The target is hydroxyacylglutathione hydrolase-like protein.

Target sequence: MKVKVIPVLEDNYMYLLIEERSRDAVAVDAAVPKRLLDIVRREAVELRALLTTHHHWDHARGNEELARLCPGLRVFGADERIGGLTHPVTHGQELFGSIRVRCLRTPGHTSGHVCYFAWEDESPDAPALFSVPRL

Starting minibinder: MPSPAQIILRLRGEVDGEKVDVKDLKKAIEKVLKRKGFKIERIFGENSTVLVLKLKSKSPARPEYAIEVLEEIIKEIKKLR

In silico complex, binder last:
């Protein structure tokens, strides 16, 4: 699994997880969907899912636009207030696909704020935990 | 068994609404990493408002351990001021 780190706005980030064999991709937070889709097109990948860490607008404000532009996109998150949410998740839940994901409550946060642990079963690439705590 | 785990971590240059020097955040993080068998693999962003790091375990690690390391980092940073 390859990870692209995408700086957006002044101090925020989006992440694109790429499974190179299938060309499937998973995004983590979509604050700037146009920028994300430009990269998806440039990388020639298929965006299958969006993982949302919490409901705050600087992480989730682009969710509904992205879902409209990508029919069939699955939008995951642990907070009902997350825009475009299609697949509610809870602590300990595993998501199956080309990229495997385990949902984990962010330490010191409510159940509506999660980290995502992502990996591929047969990849030499390191698994990754994505966390954006607010202290 | 798979490779060492990594943590992609974004922090703001403040704690409890009070600004902190991002260099002090990095030092606090490094103290925990040395104790927990992680290292800073890469810095994606470091300025007066944000610190974005890739942390990597020196040996294979389970997700639960990565969360424990994150918890220890948060505790150590809260000690700043």
């Amino acid at each position: 699994m390859k990870v692209k780190v995408i700086p957006v706005l002044e101090d925020n980030y989006m992440y694109l997880l790429i499974e190179e064999r299938s060309r499937d991709a998973v995004a983590v937070d979509a604050a700037v969907p146009k920028r994300l889709l430009d990269i998806v097109r440039r990388e020639a990948v298929e965006l299958r899912a969006l993982l949302t860490t919490h409901h705050h607008w600087d992480h989730a404000r682009g969710n509904e636009e992205l879902a409209r532009l990508c029919p069939g996109l699955r939008v995951f998150g642990a907070d009902e207030r997350i825009g475009g949410l299609t697949h509610p998740v809870t602590h300990g839940q595993e998501l199956f696909g080309s990229i495997r994901v385990r949902c984990l409550r962010t330490p010191g946060h409510t159940s509506g704020h999660v980290c995502y642990f992502a990996w591929e079963d047969e990849s030499p690439d390191a698994p990754a935990l994505f966390s954006v705590p607010r202290l | 068994m798979p490779s060492p785990a990594q943590i992609i971590l974004r922090l703001r240059g403040e704690v409890d609404g009070e600004k902190v020097d991002v260099k002090d955040l990095k030092k606090a993080i490094e103290k925990v990493l040395k104790r927990k068998g992680f290292k800073i693999e890469r810095i994606f962003g470091e300025n007066s408002t944000v610190l974005v790091l890739k942390l990597k375990s020196k040996s294979p690690a389970r997700p639960e351990y990565a969360i424990e390391v994150l918890e220890e980092i948060i505790k150590e940073i809260k000690k700043l001021r």

Every structure and every change in binding described here is a computed prediction, not a measurement.

## Trial 1: Leu9Asn + Ala66Asp

Leu9Asn + Ala66Asp greatly reduces predicted affinity, and the starting sequence remains the working design. Leu9, in the binder's first strand, rests against target Ser131 and Pro133, while Ala66, in its second helix, grazes target Leu129. The variant has no reliably placed complex. Burying polar groups may be costly, but the two mutations cannot be separated.

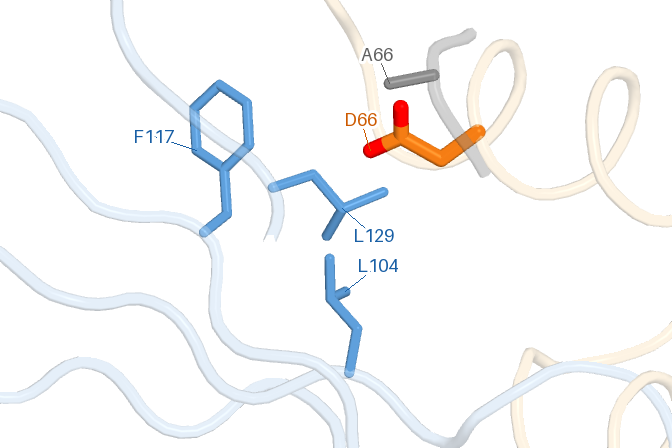
Ala66Asp, laid onto the earlier pose near target Leu104, Phe117 and Leu129, with the old side chain gray, the new one orange and the target's residues blue. The close-ups each come from a single predicted structure, whose polar contacts are dashed; only those that persist from model to model count as bonds in the text.

## Trial 2: Leu9Gln + Leu70Phe

Bearing Leu9Gln + Leu70Phe, the binder is predicted to bind far less strongly. Leu70, in the second helix, normally meets target Pro107 and Ser131. The variant's placement is uncertain, so lost hydrophobic packing at position 9 and crowding by the ring at 70 are only possible explanations.

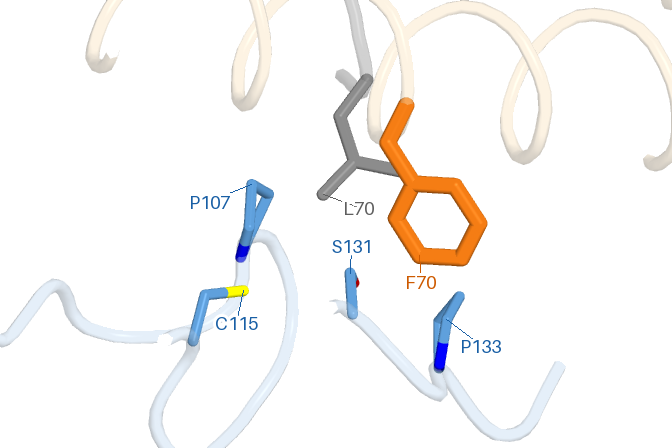
Leu70Phe, laid onto the earlier pose beside target Pro107, Cys115, Ser131 and Pro133.

## Trial 3: Leu11Phe + Leu70Met

Leu11Phe + Leu70Met does essentially nothing to computed binding and is not kept. In the first strand, Phe11 covers target Pro133 as leucine did. Met70 retains the leucine's contacts and adds target Leu129, and binder Ile74 reaches target Pro133. These hydrophobic replacements seem tolerated, but the extra contacts bring no net benefit.

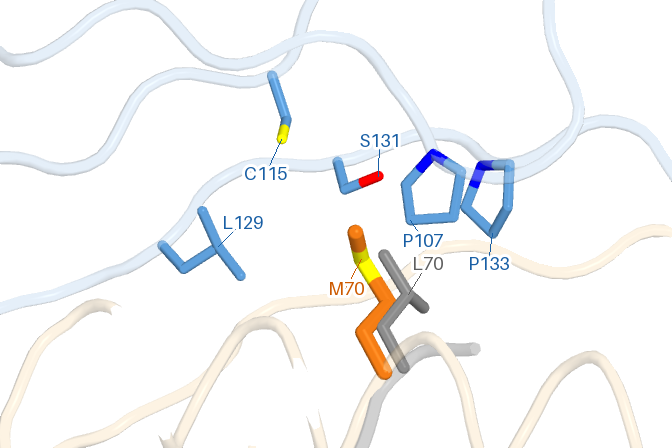
Leu70Met among target Pro107, Leu129 and Ser131.

## Trial 4: Ile7Arg + Glu64Arg

The Ile7Arg + Glu64Arg mutant is predicted to be affinity-reducing. In the working design, Ile7 of the first strand lies against target Leu129, and Glu64 of the second helix forms a salt bridge with target Arg102. No dependable pose emerges, plausibly because one arginine puts charge on a hydrophobic contact and the other faces a like charge.

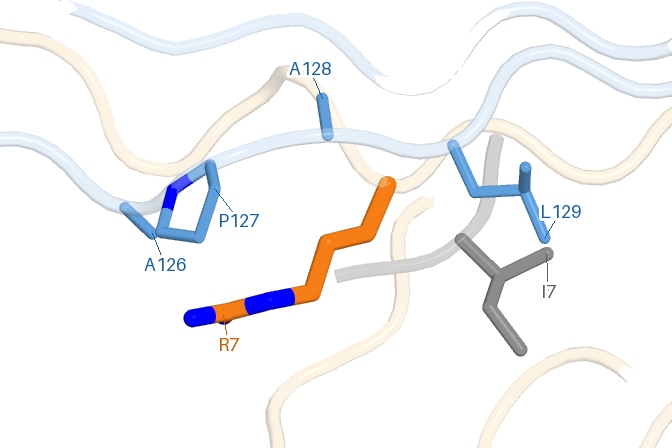
Ile7Arg, laid onto the earlier pose along target Ala126 to Leu129.

## Trial 5: Arg10Ile + Asp16Tyr + Val52Ser

Arg10Ile + Asp16Tyr + Val52Ser renders the modelled binder less sticky toward the target. Binder Arg10 hydrogen-bonds to target Asp11 and Asn12, loop residue Asp16 pairs its backbone with target Leu135, and Val52 in the third strand touches target Tyr13. The variant cannot be placed with confidence. Isoleucine lacks side-chain hydrogen bonds and serine offers an aromatic ring little surface, so either could contribute.

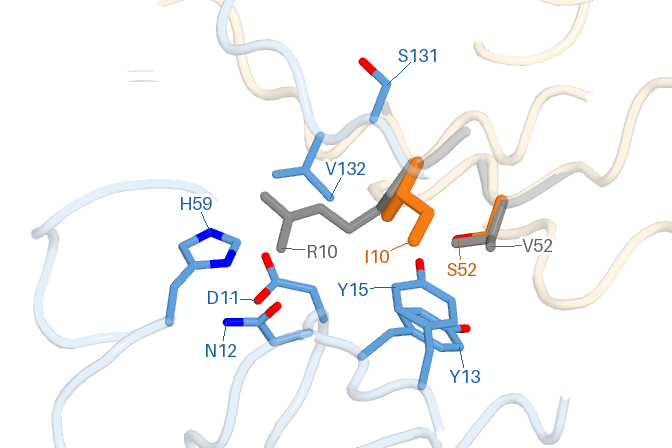
Arg10Ile + Val52Ser, laid onto the earlier pose near target Asp11, Asn12 and Tyr13.

## Trial 6: Glu64Ser + Leu70Phe + Lys78Tyr

In the prediction, Glu64Ser + Leu70Phe + Lys78Tyr appears to compromise binding. All three sit in the second helix, where the original residues meet target Arg102, Pro107 and Leu135, respectively. Serine cannot keep the salt bridge and the rings may fit poorly, but the pose is too uncertain to show which matters.

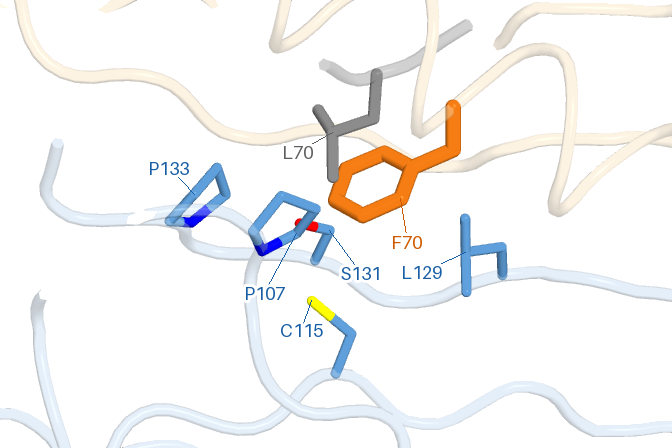
Leu70Phe with target Pro107, Cys115, Leu129 and Ser131.

## Trial 7: Arg12Phe + Glu46Arg

Arg12Phe + Glu46Arg greatly enhances predicted affinity and becomes the working design. Arg12, in the first strand, forms salt bridges with target Asp11 and Asp58 but lies close to the positive target Arg134. Phe12 gives up those bridges and lies against target Val132 and Arg134. Relief of charge repulsion may explain the gain. Position 46, in the second strand, makes no lasting target contact before or after, though its charge reversal could also contribute.

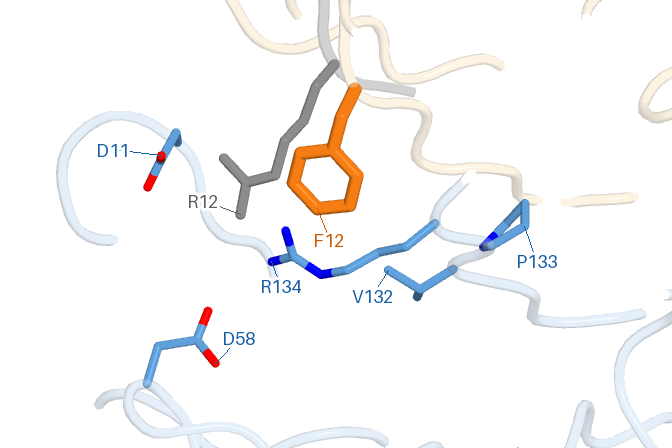
Arg12Phe among target Asp11, Asp58, Val132 and Arg134.

## Trial 8: Ala5Lys + Val52Tyr

With Ala5Lys + Val52Tyr, the binder is expected to bind far less strongly than the working design. Loop residue Ala5 only brushes target Phe117 and Pro127, and Val52 sits against target Tyr13. Both replacements are much larger and may crowd the interface, although there is no trustworthy pose to confirm this.

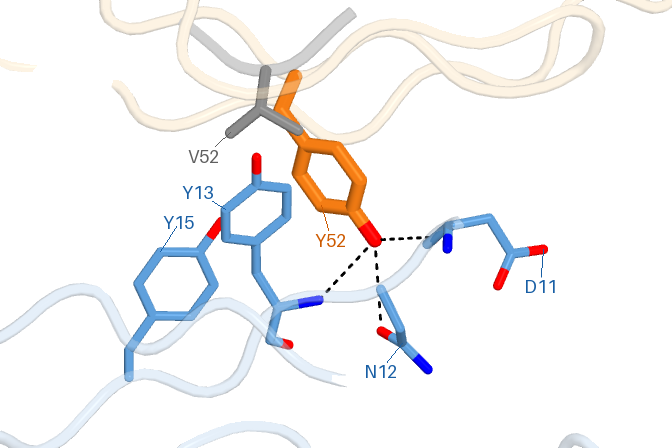
Val52Tyr near target Asp11, Asn12, Tyr13 and Tyr15.

## Trial 9: Pro63Ala + Glu71Met

Relative to the working design, Pro63Ala + Glu71Met reduces computed binding. In the second helix, Ala63 keeps proline's contact with target Phe117 but loses target Arg102. Met71 still touches target Pro107, while binder Leu70 and Ile74 no longer do, suggesting that the helix sits less snugly.

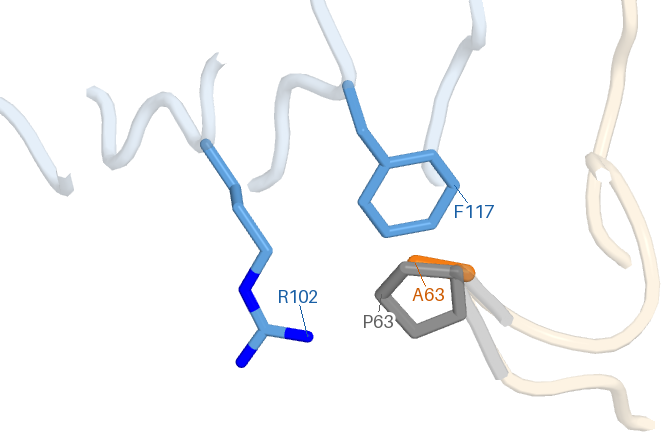
Pro63Ala beside target Arg102 and Phe117.

## Trial 10: Leu9Phe + Arg10Tyr

Prediction classes Leu9Phe + Arg10Tyr as strongly affinity-reducing. The pose shifts: Tyr10 leaves the arginine's partners, target Asn12 and Val132, for a hydrophobic patch of target Val3, Val5, Tyr15, Ala128 and Phe130. Position 9 moves from target Ser131 and Pro133 to Leu129. The patch looks well suited to a ring, so the cost may lie with Phe9 or elsewhere in the rearranged interface.

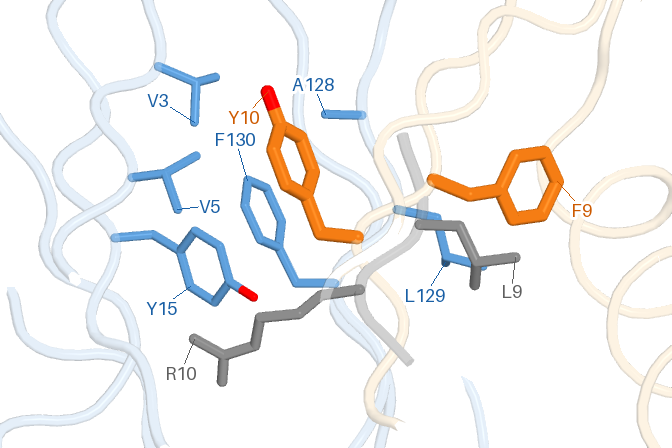
Leu9Phe + Arg10Tyr near target Tyr15, Leu129 and Phe130, with the old binder laid onto the new pose.

## Trial 11: Ala66Gly + Ile74Met

Ala66Gly + Ile74Met leaves the binder with a far weaker predicted grip. Met74 keeps target Pro133 and Leu135 but loses Pro107, and binder Leu9 loses target Ser131. Gly66 still grazes target Leu129, though no longer Phe117. Glycine's flexibility may loosen the second helix, and methionine may fill the space less well than branched isoleucine.

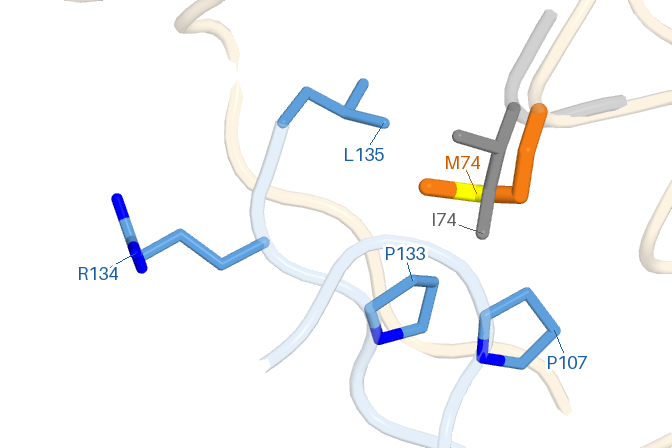
Ile74Met among target Pro107, Pro133 and Leu135.

## Trial 12: Phe12Gln + Ala66Asp

As modelled, Phe12Gln + Ala66Asp appears neutral, and it is not carried forward. Gln12 loses the ring's contacts with target Val132 and Arg134 and just reaches target Asp11. Asp66, like alanine, only skims target Phe117 and Leu129. This suggests that trial 7 owes more to removing Arg12, or to Glu46Arg, than to the ring, and that Leu9Asn is the likelier liability in trial 1.

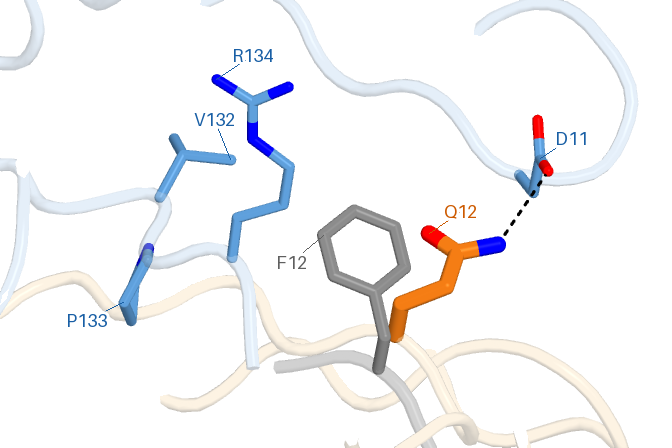
Phe12Gln near target Asp11, Val132 and Arg134.

## Trial 13: Leu9Phe + Glu14Val

Leu9Phe + Glu14Val lowers predicted affinity. Phe9 meets target Ser131 and Pro133 as leucine does, and position 14, further along the strand, stays at the fringe of target Leu135. Binder Val15 gains target Leu135, while Phe12 loses target Arg134. These small changes do not clearly explain the loss.

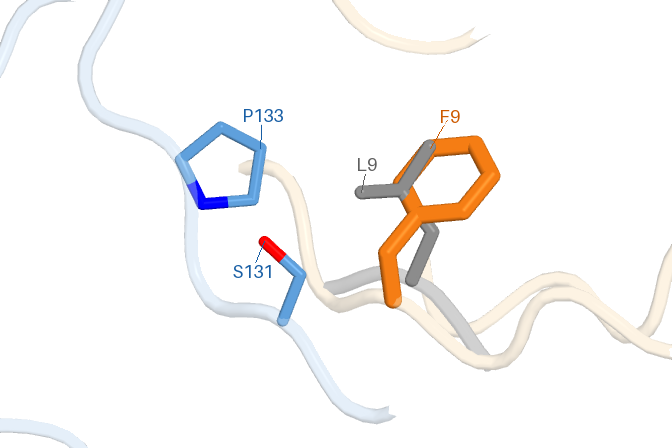
Leu9Phe beside target Ser131 and Pro133.

## Trial 14: Met1Pro + Val15Ile + Val52Leu

Bearing Met1Pro + Val15Ile + Val52Leu, the binder is predicted to bind more strongly, and all three enter the working design. Position 1 has no stable target contact, and loop position 15 still only brushes target Leu135. Leu52 keeps valine's contact with target Tyr13, which binder Arg10 now also reaches. A slightly longer aliphatic side chain may fit that ring better, but no variant isolates it.

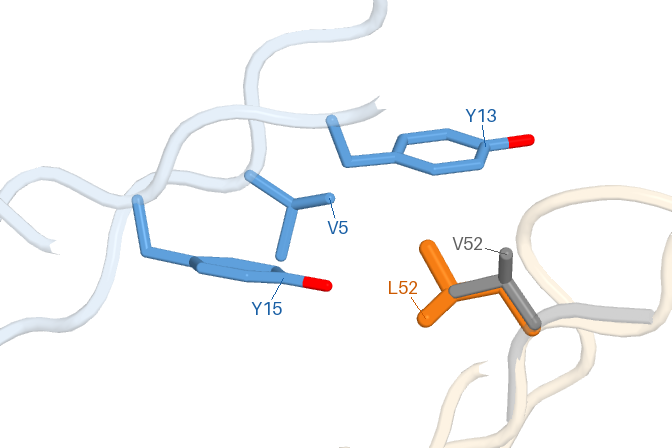
Val52Leu with target Val5, Tyr13 and Tyr15.

## Trial 15: Gln6Phe + Leu9Asp

Gln6Phe + Leu9Asp sharply reduces computed binding relative to the working design. Loop residue Gln6 pairs its backbone with target Pro127 and Leu129, whereas Phe6 merely leans on Pro127. Asp9 leaves target Ser131 and Pro133 to hydrogen-bond with target Tyr15, and binder Ile7 loses target Leu129. The new bond probably cannot repay the disrupted strand pairing and packing.

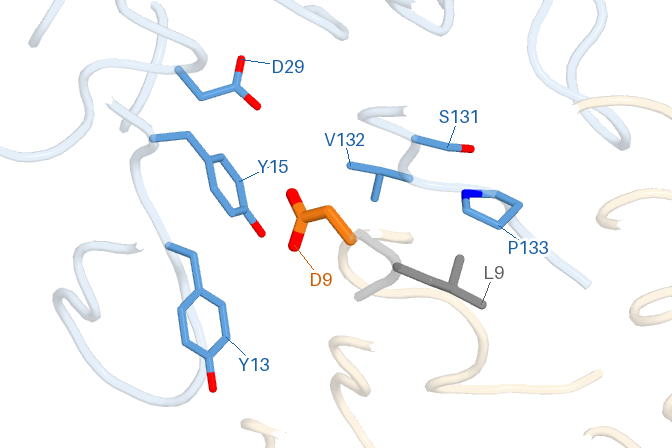
Leu9Asp among target Tyr15, Ser131 and Pro133.

## Trial 16: Arg10Phe + Glu71Met

The Arg10Phe + Glu71Met mutant is computed to be strongly affinity-reducing. The pose shifts as in trial 10, with Phe10 giving up the hydrogen bond to target Asn12 and entering the patch around target Tyr15 and Phe130. Met71 stays on target Pro107. The contacts offer no clear cause, although Glu71Met also accompanies the loss in trial 9. Filling the patch is apparently not sufficient.

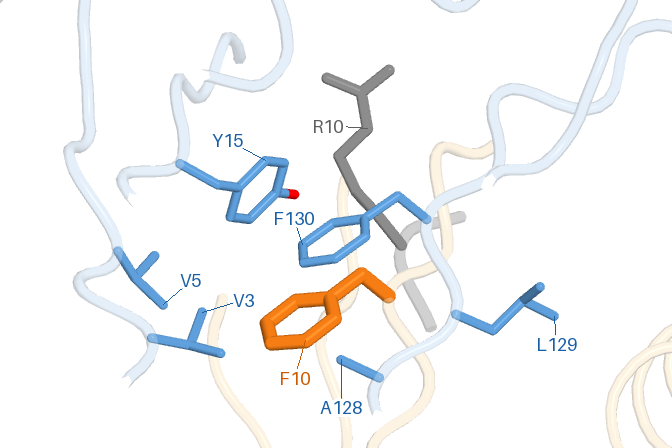
Arg10Phe near target Val3, Val5, Tyr15 and Phe130, with the old binder laid onto the new pose.

## Trial 17: Glu14Asp + Pro63Ser + Glu71Asp

Glu14Asp + Pro63Ser + Glu71Asp makes the modelled binder far less sticky. Asp14 still grazes target Leu135, and Asp71 still meets target Pro107. Ser63 keeps target Phe117 and trades packing against target Arg102 for a hydrogen bond. The contacts hardly account for so large a loss; serine and aspartate may make the second helix less stable.

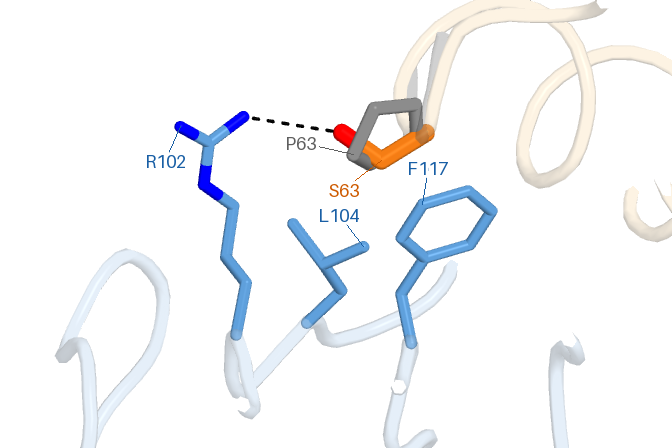
Pro63Ser beside target Arg102, Leu104 and Phe117.

## Trial 18: Ala5Val + Ile7Thr

By prediction, Ala5Val + Ile7Thr appears to compromise binding severely. Val5 keeps target Phe117 and adds Pro127, Thr7 remains against target Leu129, and binder Leu9 loses target Ser131. A smaller, more polar residue at position 7 probably suits its hydrophobic partner less well, though Val5 may share responsibility.

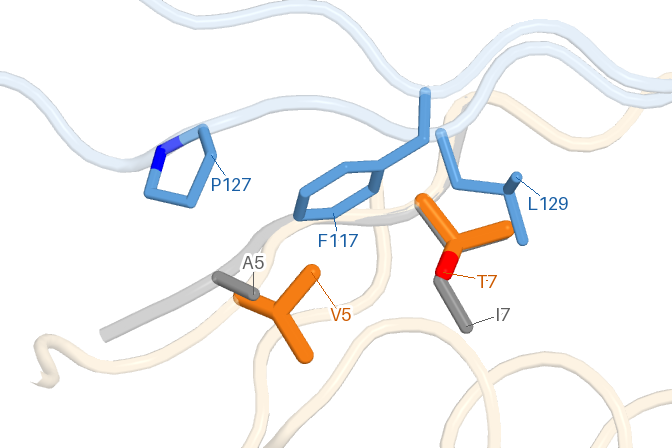
Ala5Val + Ile7Thr with target Phe117, Pro127 and Leu129.

## Trial 19: Arg10Tyr + Val50Arg

Arg10Tyr + Val50Arg greatly enhances predicted affinity and becomes the working design. The first strand slides by two residues, so Tyr10 pairs its backbone with target Leu129 and Ser131, as binder Ile8 originally did. Its ring covers target Val3, Val5, Tyr15, Ala128 and Phe130. In the third strand, where Val50 simply touches target Asp11, Arg50 hydrogen-bonds to that residue's backbone and forms salt bridges with target Asp11 and Asp58.

Tyr10 fills the same patch in trial 10, with the opposite outcome. Arg50 may make the shifted pose worthwhile, and keeping Leu9 may matter too, but neither mutation is tested alone.

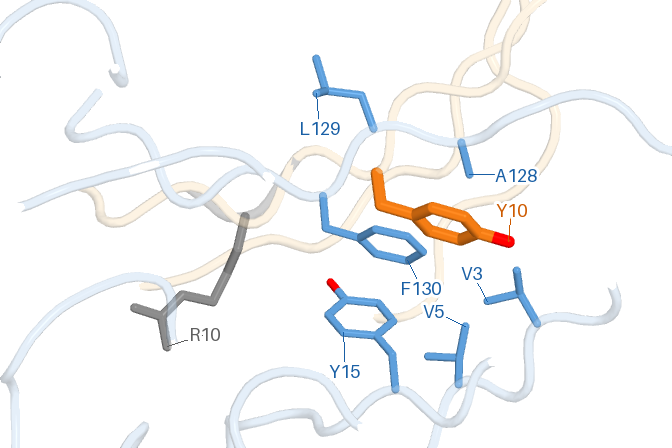
Arg10Tyr near target Val3, Val5, Tyr15 and Phe130, with the old binder laid onto the new pose.

## What the predictions favor

The best design overall comes from trial 19. It carries Met1Pro + Arg10Tyr + Arg12Phe + Val15Ile + Glu46Arg + Val50Arg + Val52Leu, has a confidently modelled interface and is predicted to bind far better than the start.

Final sequence: PPSPAQIILYLFGEIDGEKVDVKDLKKAIEKVLKRKGFKIERIFGRNSTRLLLKLKSKSPARPEYAIEVLEEIIKEIKKLR

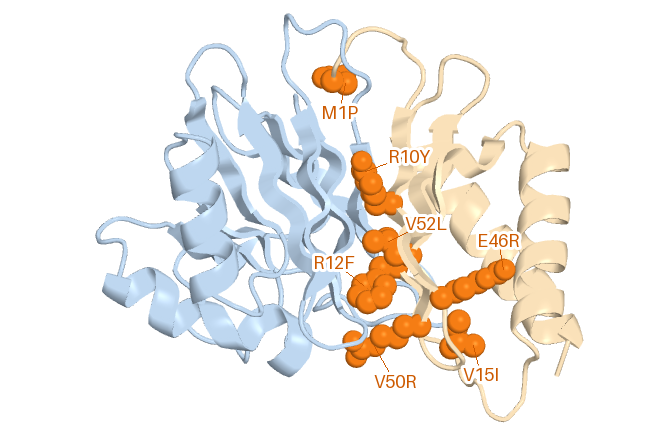
The final complex, with the target pale blue, the binder pale orange and side chains that differ from the start as orange spheres.

The predictions favor a first strand whose backbone pairs with target Pro127 to Leu135 through binder positions 8, 10, 12 and 14. Along it, they favor hydrophobic side chains: Ile7 against target Phe117 and Pro127, Leu9 against target Leu129, and Leu11 against target Pro133. Tyrosine at 10 suits the patch around target Tyr15 and Phe130 when accompanied by arginine at 50, facing target Asp11 and Asp58. Position 12 appears to prefer an uncharged residue, and position 52 a medium aliphatic one against target Tyr13 and Tyr15.

On the second helix, the favored design keeps Pro63 on target Phe117, acidic Glu64 opposite target Arg102, and the aliphatic Ile67, Leu70 and Ile74, along with Glu71, around target Pro107.

The predictions argue against polar residues at binder positions 7 and 9, phenylalanine at 9 or 70, serine or tyrosine at 52, glycine at 66, and replacing Pro63, Glu64 or Glu71. A ring at 10 also fares poorly in both variants that lack Arg50. Each of these preferences is inferred from mutations made in combination.